Biochemist: How does a small helical protein grip a surface of strands and loops where acidic and polar groups mingle with hydrophobic ones, and water competes for every hydrogen bond? The target is a bacterial DUF2442 domain-containing protein, and the design is an 86-residue minibinder.

Target: MNSSAEQVETPRAVSVTSSDDELTVQFSDGRTISVPLSWYPRLEHATSEERRDWELIAHGTGIHWPAVDEDISVDSLLRGLPSNESQASLRRWLAGRER

Starting binder: SINVRKLSAEELIEVIDGAIIYAEYKIKNTDKSDVREFWRSVLESLKDYRRRLKDGGEPPSPGELDVIRDTYKLYPAHRRKVLARQ

In silico complex, binder last:
């Protein structure tokens, strides 16, 4: 086969939506991945407004939510890895929100 | 917002140094291993861009400039949060 090889690019996030139950990410290669919101306790505790306030980082290889200081890498989404935040870390963050 | 495409090499190195500070902060202050690995990868990329600029190598591509800009814009907000805690 002598056709030119299509360049394989690491997919990048292009947009993020959420419901009360799911986080959905659309990727540059046309795929859409939905995961349970409960995989990311900070996002689950966040308001809808806070979850809508996302931004892409590192040229779309990561997603950042400033209001809750949450980062999700595209690699972790593609691998199906939920947050491994410790309960101690989550409790500290929750305590800071109540101020 | 900063336009990294219009910066001189020296100015871009200063922006990269700020981005490195933020990436190092994230690496040290997360207990989530996937987030730490992500920021380590960003940090290694930023160091590569800095070295290329210092050594007269290939300038960062447009996508690489986006990594620099995306990371640097988080640095001023981090600094403000630190100062507000005094």
């Amino acid at each position: 086969m002598n056709s030119s090889a299509e360049q394989v690019e690491t997919p990048r996030a292009v947009s993020v939506t959420s419901s009360d139950d799911e986080l959905t990410v659309q990727f540059s290669d046309g795929r859409t991945i939905s995961v349970p919101l409960s995989w990311y306790p900070r996002l689950e505790h966040a308001t809808s407004e806070e979850r809508r306030d996302w931004e892409l980082i590192a040229h779309g290889t990561g997603i950042h939510w400033p209001a809750v200081d949450e980062d999700i890498s595209v690699d972790s989404l593609l691998r199906g890895l939920p947050s491994n935040e410790s309960q101690a870390s989550l409790r500290r963050w929750l305590a800071g929100r109540e101020r | 917002s900063i336009n990294v495409r219009k910066l001189s090499a020296e100015e871009l190195i200063e922006v990269i140094d700020g981005a490195i500070i933020y990436a190092e902060y994230k690496i040290k202050n997360t207990d989530k291993s996937d987030v730490r690995e992500f920021w380590r990868s960003v940090l290694e990329s930023l160091k590569d861009y800095r070295r290329r600029l210092k050594d007269g190598g290939e300038p960062p591509s447009p996508g690489e400039l986006d990594v620099i800009r995306d990371t640097y814009k988080l640095y001023p907000a981090h600094r403000r949060k630190v100062l507000a805690r005094q």

Structural biologist: Every structure and outcome here comes from a computational prediction, not a measurement.

Biochemist: Does Asp66Pro with Asp70Gly make a better binder than the start?

Structural biologist: In binder helix 3, Asp66 hydrogen-bonds to target His59, while Asp70 rests on target Ile57 and bonds to the backbone of Ala58 and His59. The pair is predicted to be far poorer. No reliable bound arrangement emerges, perhaps because both side chains lose their hydrogen bonds, and proline and glycine can destabilize helices.

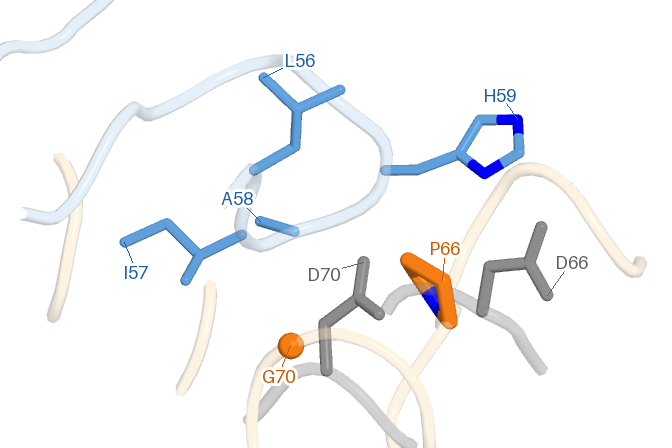
Asp66Pro and Asp70Gly near target Ile57, Ala58 and His59, with old side chains gray, new ones orange and target residues blue. These views use one predicted model apiece and draw its polar contacts as dashes; only those that persist from model to model count as bonds in the text.

Biochemist: How does Glu37Ala change affinity?

Structural biologist: Glu37, in binder helix 2, has no stable target contact. Predicted affinity is about unchanged. Alanine finds no partner either, which probably explains it.

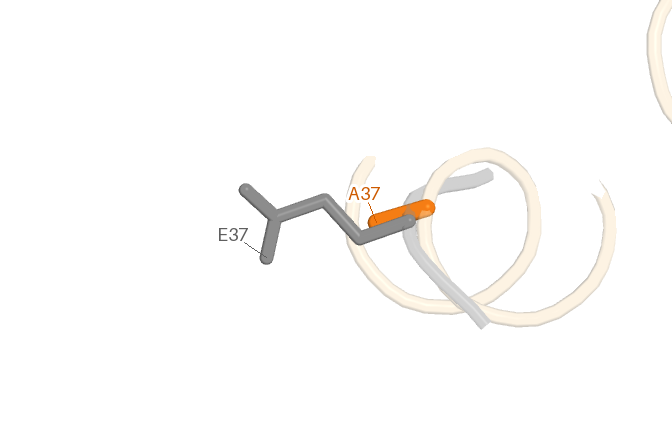
Glu37Ala, with no target residue close enough to draw.

Biochemist: Would you expect Lys73His to help engagement?

Structural biologist: Lys73, in binder helix 3, lies against target Glu55 and forms a salt bridge. Modelled engagement seems unaffected. Histidine hydrogen-bonds to the same glutamate, apparently a fair exchange.

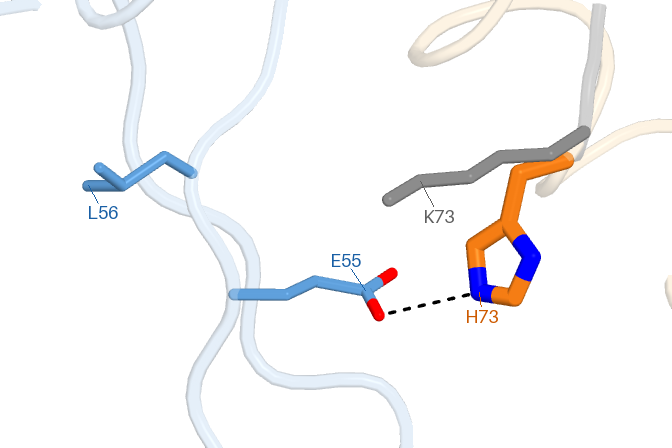
Lys73His beside target Glu55 and Leu56.

Biochemist: Do Ser33Leu and Phe38Asn together raise binding?

Structural biologist: In binder helix 2, Ser33 hydrogen-bonds to target Asn84, and Phe38 nestles against target Ile57, Ala58, Thr61, Gly62 and Ser73. Predicted binding falls sharply, leaving no convincing complex. Losing either the ring's broad packing or the serine hydroxyl could be responsible.

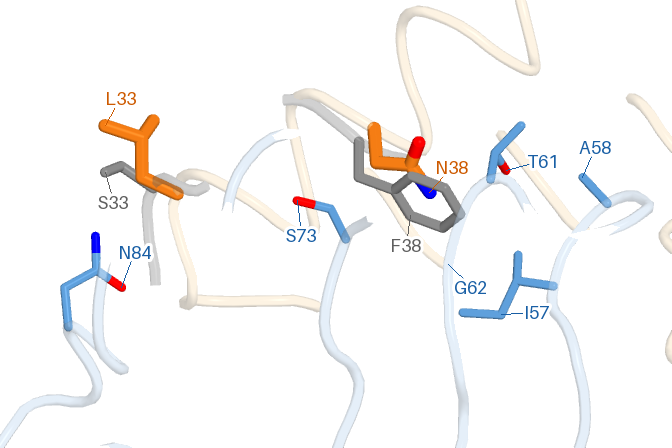
Ser33Leu and Phe38Asn with target Ile57, Ala58, Thr61, Gly62, Ser73 and Asn84.

Biochemist: How does Val35Lys bind compared with the running best?

Structural biologist: Val35, in binder helix 2, sits against target Asp71. The variant is predicted to bind more weakly. Lysine keeps that contact and adds a salt bridge to target Glu70, which may not repay the cost of desolvating and immobilizing it.

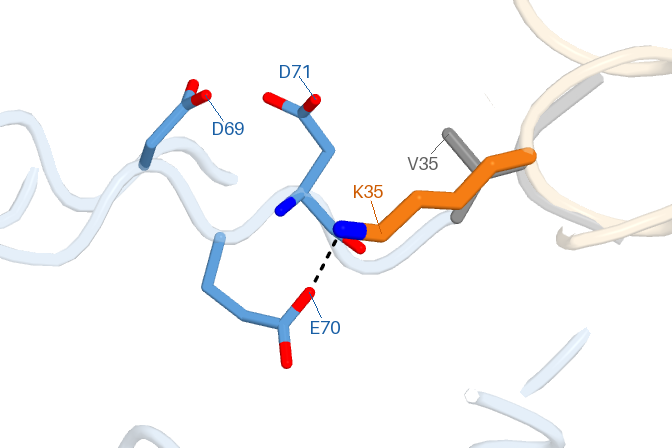
Val35Lys near target Asp69, Glu70 and Asp71.

Biochemist: Is the version with Lys32Gly and Trp39Tyr a better binder?

Structural biologist: Binder loop residue Lys32 touches target Asn84 and Glu85 and pairs with Glu70, but lies near the target's positive Arg42. Trp39, in binder helix 2, contacts target Ile57 and hydrogen-bonds to Asp71. The variant is predicted to be better and replaces the start as the running best.

Gly32 only grazes the target, and Tyr39 keeps the Asp71 bond without touching Ile57. Binder Asp31 gains a hydrogen bond to target Ser86's backbone and contact with Ser89. Relieved repulsion or a freer loop may contribute, but neither mutation can be credited alone.

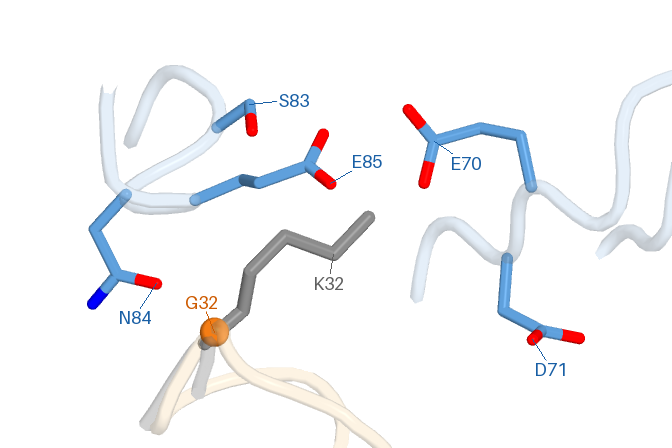
Lys32Gly near target Glu70, Asn84 and Glu85.

Biochemist: What do Phe38Ile and Leu74Met do to affinity?

Structural biologist: Binder Phe38 covers the patch around target Ile57, and Leu74, in helix 3, meets target His64. Computed affinity drops greatly. Methionine retains that contact, but isoleucine reaches only target Ile57 and Ser73, and binder Asp31 and Ser33 lose some contacts too. I suspect a branched side chain cannot replace the flat ring, though this trial doesn't isolate it.

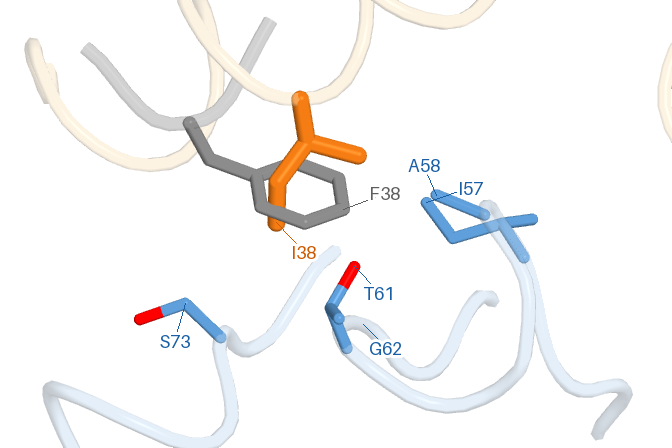
Phe38Ile with target Ile57, Ala58, Thr61, Gly62 and Ser73.

Biochemist: Should Pro62Gly help the binder engage?

Structural biologist: Pro62, in binder helix 3, makes no lasting target contact. Predicted engagement is much the same. Glycine makes none either, and a new contact between binder Asp31 and target Glu85 apparently adds little.

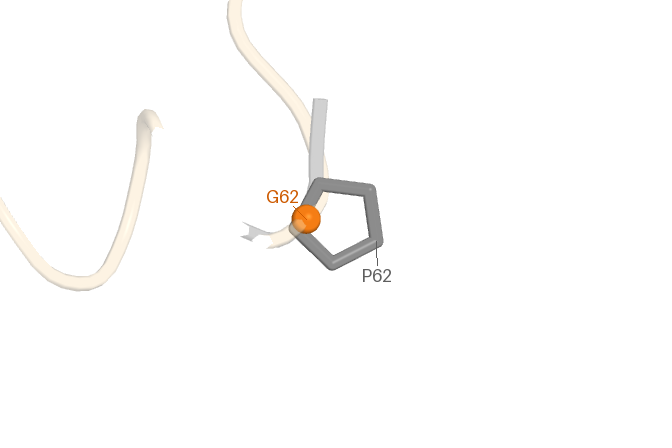
Pro62Gly, with no target residue near enough to show.

Biochemist: Does Gly32Lys with Asp70Tyr raise binding?

Structural biologist: Binder Gly32 brushes target Asn84 and Glu85, while Asp70 holds the target backbone at Ala58 and His59. Predicted binding is far lower, with no dependable placement of the binder. Since the starting design accommodates Lys32, the likelier cause is a bulky ring displacing the carboxylate, although the mutations come together.

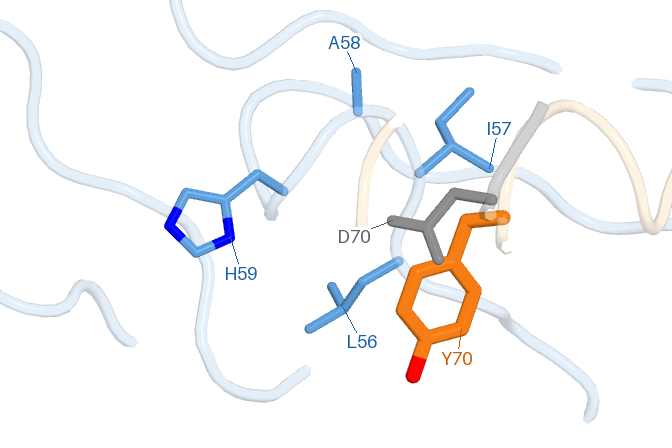
Asp70Tyr beside target Ile57, Ala58 and His59.

Biochemist: How does Asp34Asn compare with the running best?

Structural biologist: Asp34, in binder helix 2, only skims target Leu81, Pro82 and Asn84. The variant is modelled to bind more tightly and is carried forward. Asn34 hydrogen-bonds to Pro82's backbone and settles against Asn84, bonding to it through both side chain and backbone. The likely advantage is that an amide can donate a hydrogen bond to the proline's carbonyl, which a carboxylate cannot.

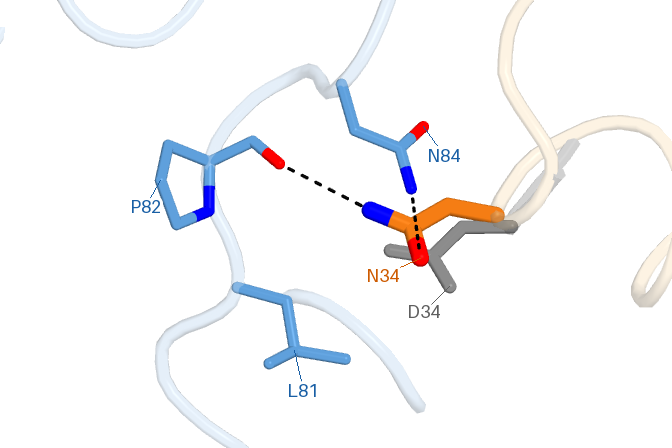
Asp34Asn with target Leu81, Pro82 and Asn84.

Biochemist: Does Ser45Ala make a better binder?

Structural biologist: Ser45, in binder helix 2, lacks a steady target partner. The designs are predicted to be on par, presumably because alanine lacks one too.

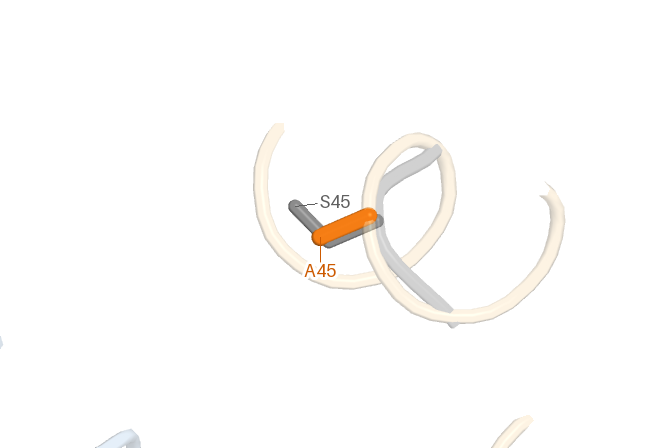
Ser45Ala, with no target residue within drawing range.

Biochemist: How does Pro76Val affect affinity?

Structural biologist: Pro76, in binder helix 3, has no persistent target contact. Predicted affinity rises, making this the running best. Valine has none either, so contacts don't explain the gain. Restoring a backbone NH might steady the helix.

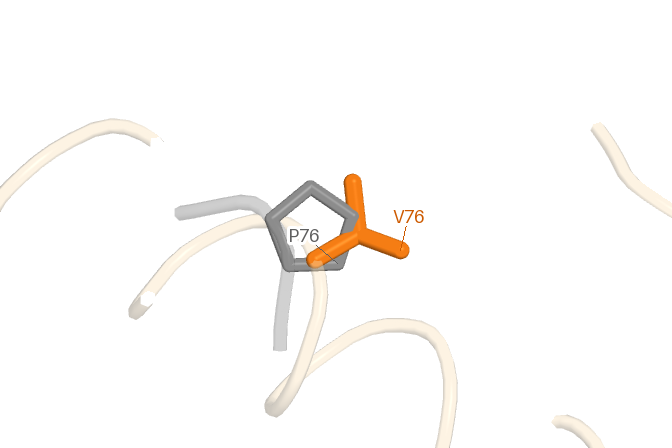
Pro76Val, with no target residue close enough to draw.

Biochemist: Would Gly63Trp help engagement?

Structural biologist: Gly63, in binder helix 3, scarcely reaches target His59. Modelled engagement hardly changes. Tryptophan does lie against that histidine, but the contact may be too peripheral to matter.

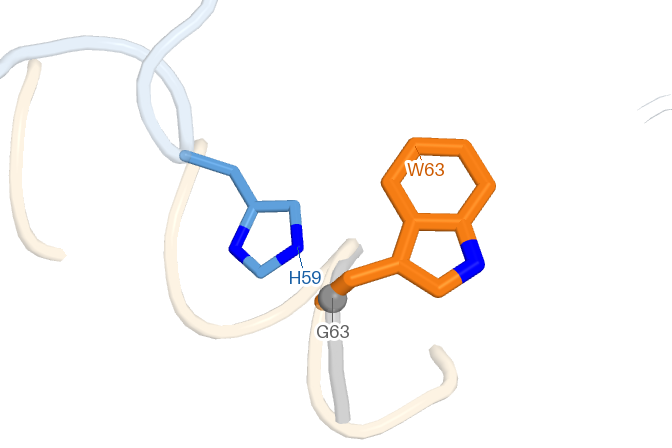
Gly63Trp beside target His59.

Biochemist: Do Leu74Phe and Lys81Arg raise binding?

Structural biologist: In binder helix 3, Leu74 now touches target Ile57 and His64, while Lys81 grazes target Pro66. Computed binding falls steeply. Phenylalanine keeps leucine's partners and adds target Glu55, while arginine has no stable contact. The ring may crowd the site, but the two effects aren't separated.

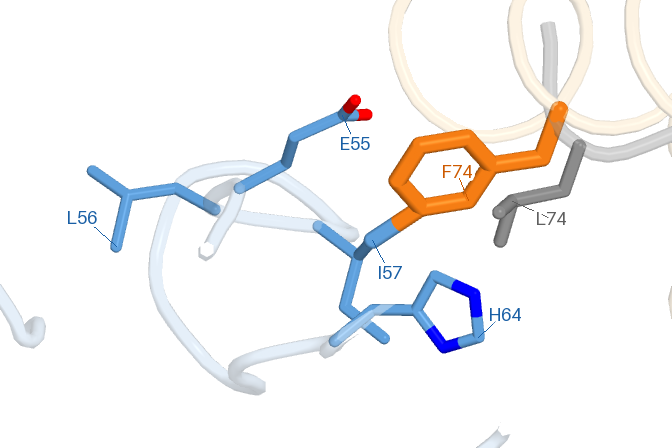
Leu74Phe with target Glu55, Ile57 and His64.

Biochemist: How does Asp66Gly bind relative to the running best?

Structural biologist: Binder Asp66 touches and hydrogen-bonds to target His59. The variant is predicted to bind about equally. Glycine hardly meets the histidine, so that bond seems dispensable. The first trial's loss therefore more likely reflects the proline, the removal of Asp70, or both.

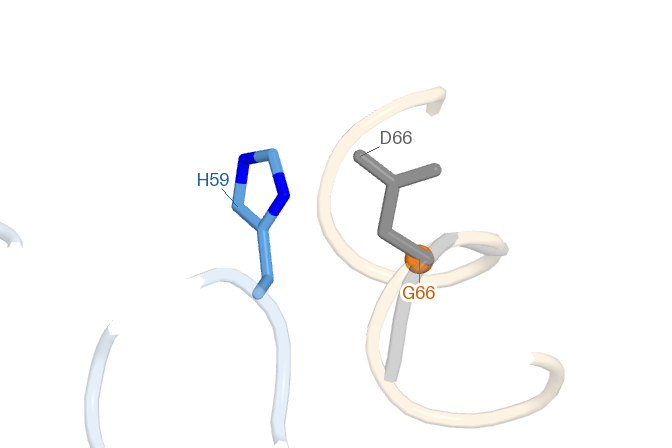
Asp66Gly beside target His59.

Biochemist: Is the Tyr39Phe version a better binder?

Structural biologist: Binder Tyr39 leans on target Asp71 and hydrogen-bonds to it. The prediction puts them on par, so tyrosine stays. Phenylalanine keeps the packing, suggesting the hydroxyl adds little.

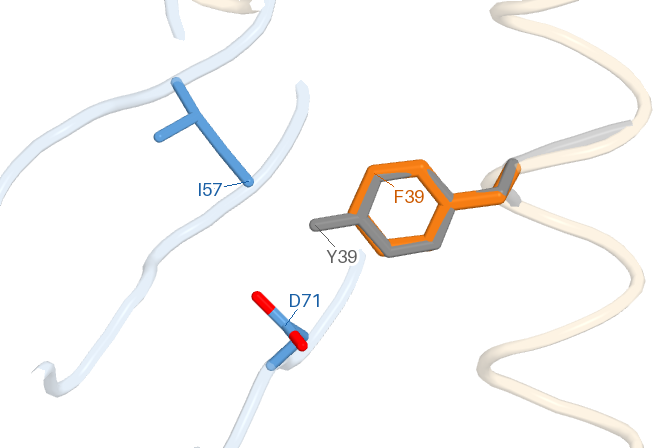
Tyr39Phe with target Ile57 and Asp71.

Biochemist: Which design is best overall?

Structural biologist: The one carrying Lys32Gly, Asp34Asn, Trp39Tyr and Pro76Val, which is predicted to bind far better than the start.

Final binder: SINVRKLSAEELIEVIDGAIIYAEYKIKNTDGSNVREFYRSVLESLKDYRRRLKDGGEPPSPGELDVIRDTYKLYVAHRRKVLARQ

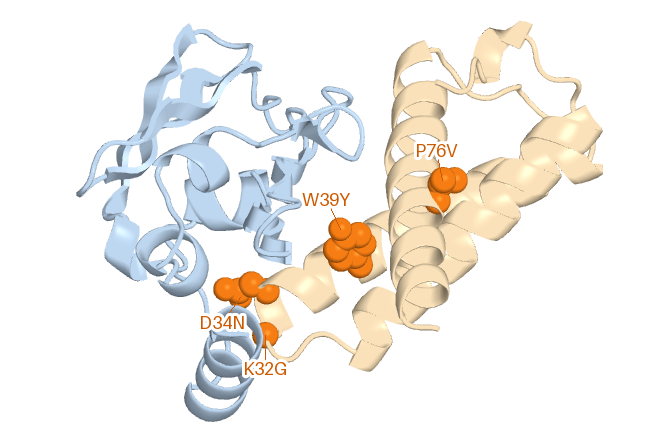
The final complex, with the target pale blue, the binder pale orange and side chains that differ from the start as orange spheres.

Biochemist: What does this target want from a binder?

Structural biologist: The predictions favor binder Phe38 on the patch around target Ile57, Asp70 against the target backbone at Ala58 and His59, and Leu74 beside target His64, though the evidence for each comes from paired mutations. They favor a neutral amide at binder position 34, which joins Ser33 and Asp31 in hydrogen-bonding to the target loop from Pro82 to Ser86.

Around target Asp71, they favor binder Val35 over lysine and accept tyrosine or phenylalanine at 39. Binder Lys26 forms salt bridges to target Asp69 and Asp71, but is never varied. Gly32 is favored in company with Tyr39, and valine is preferred to proline at 76.

The predictions argue against combinations that remove the ring at 38, replace the carboxylate at 70 or enlarge 74, and against assuming that an extra contact or salt bridge must help.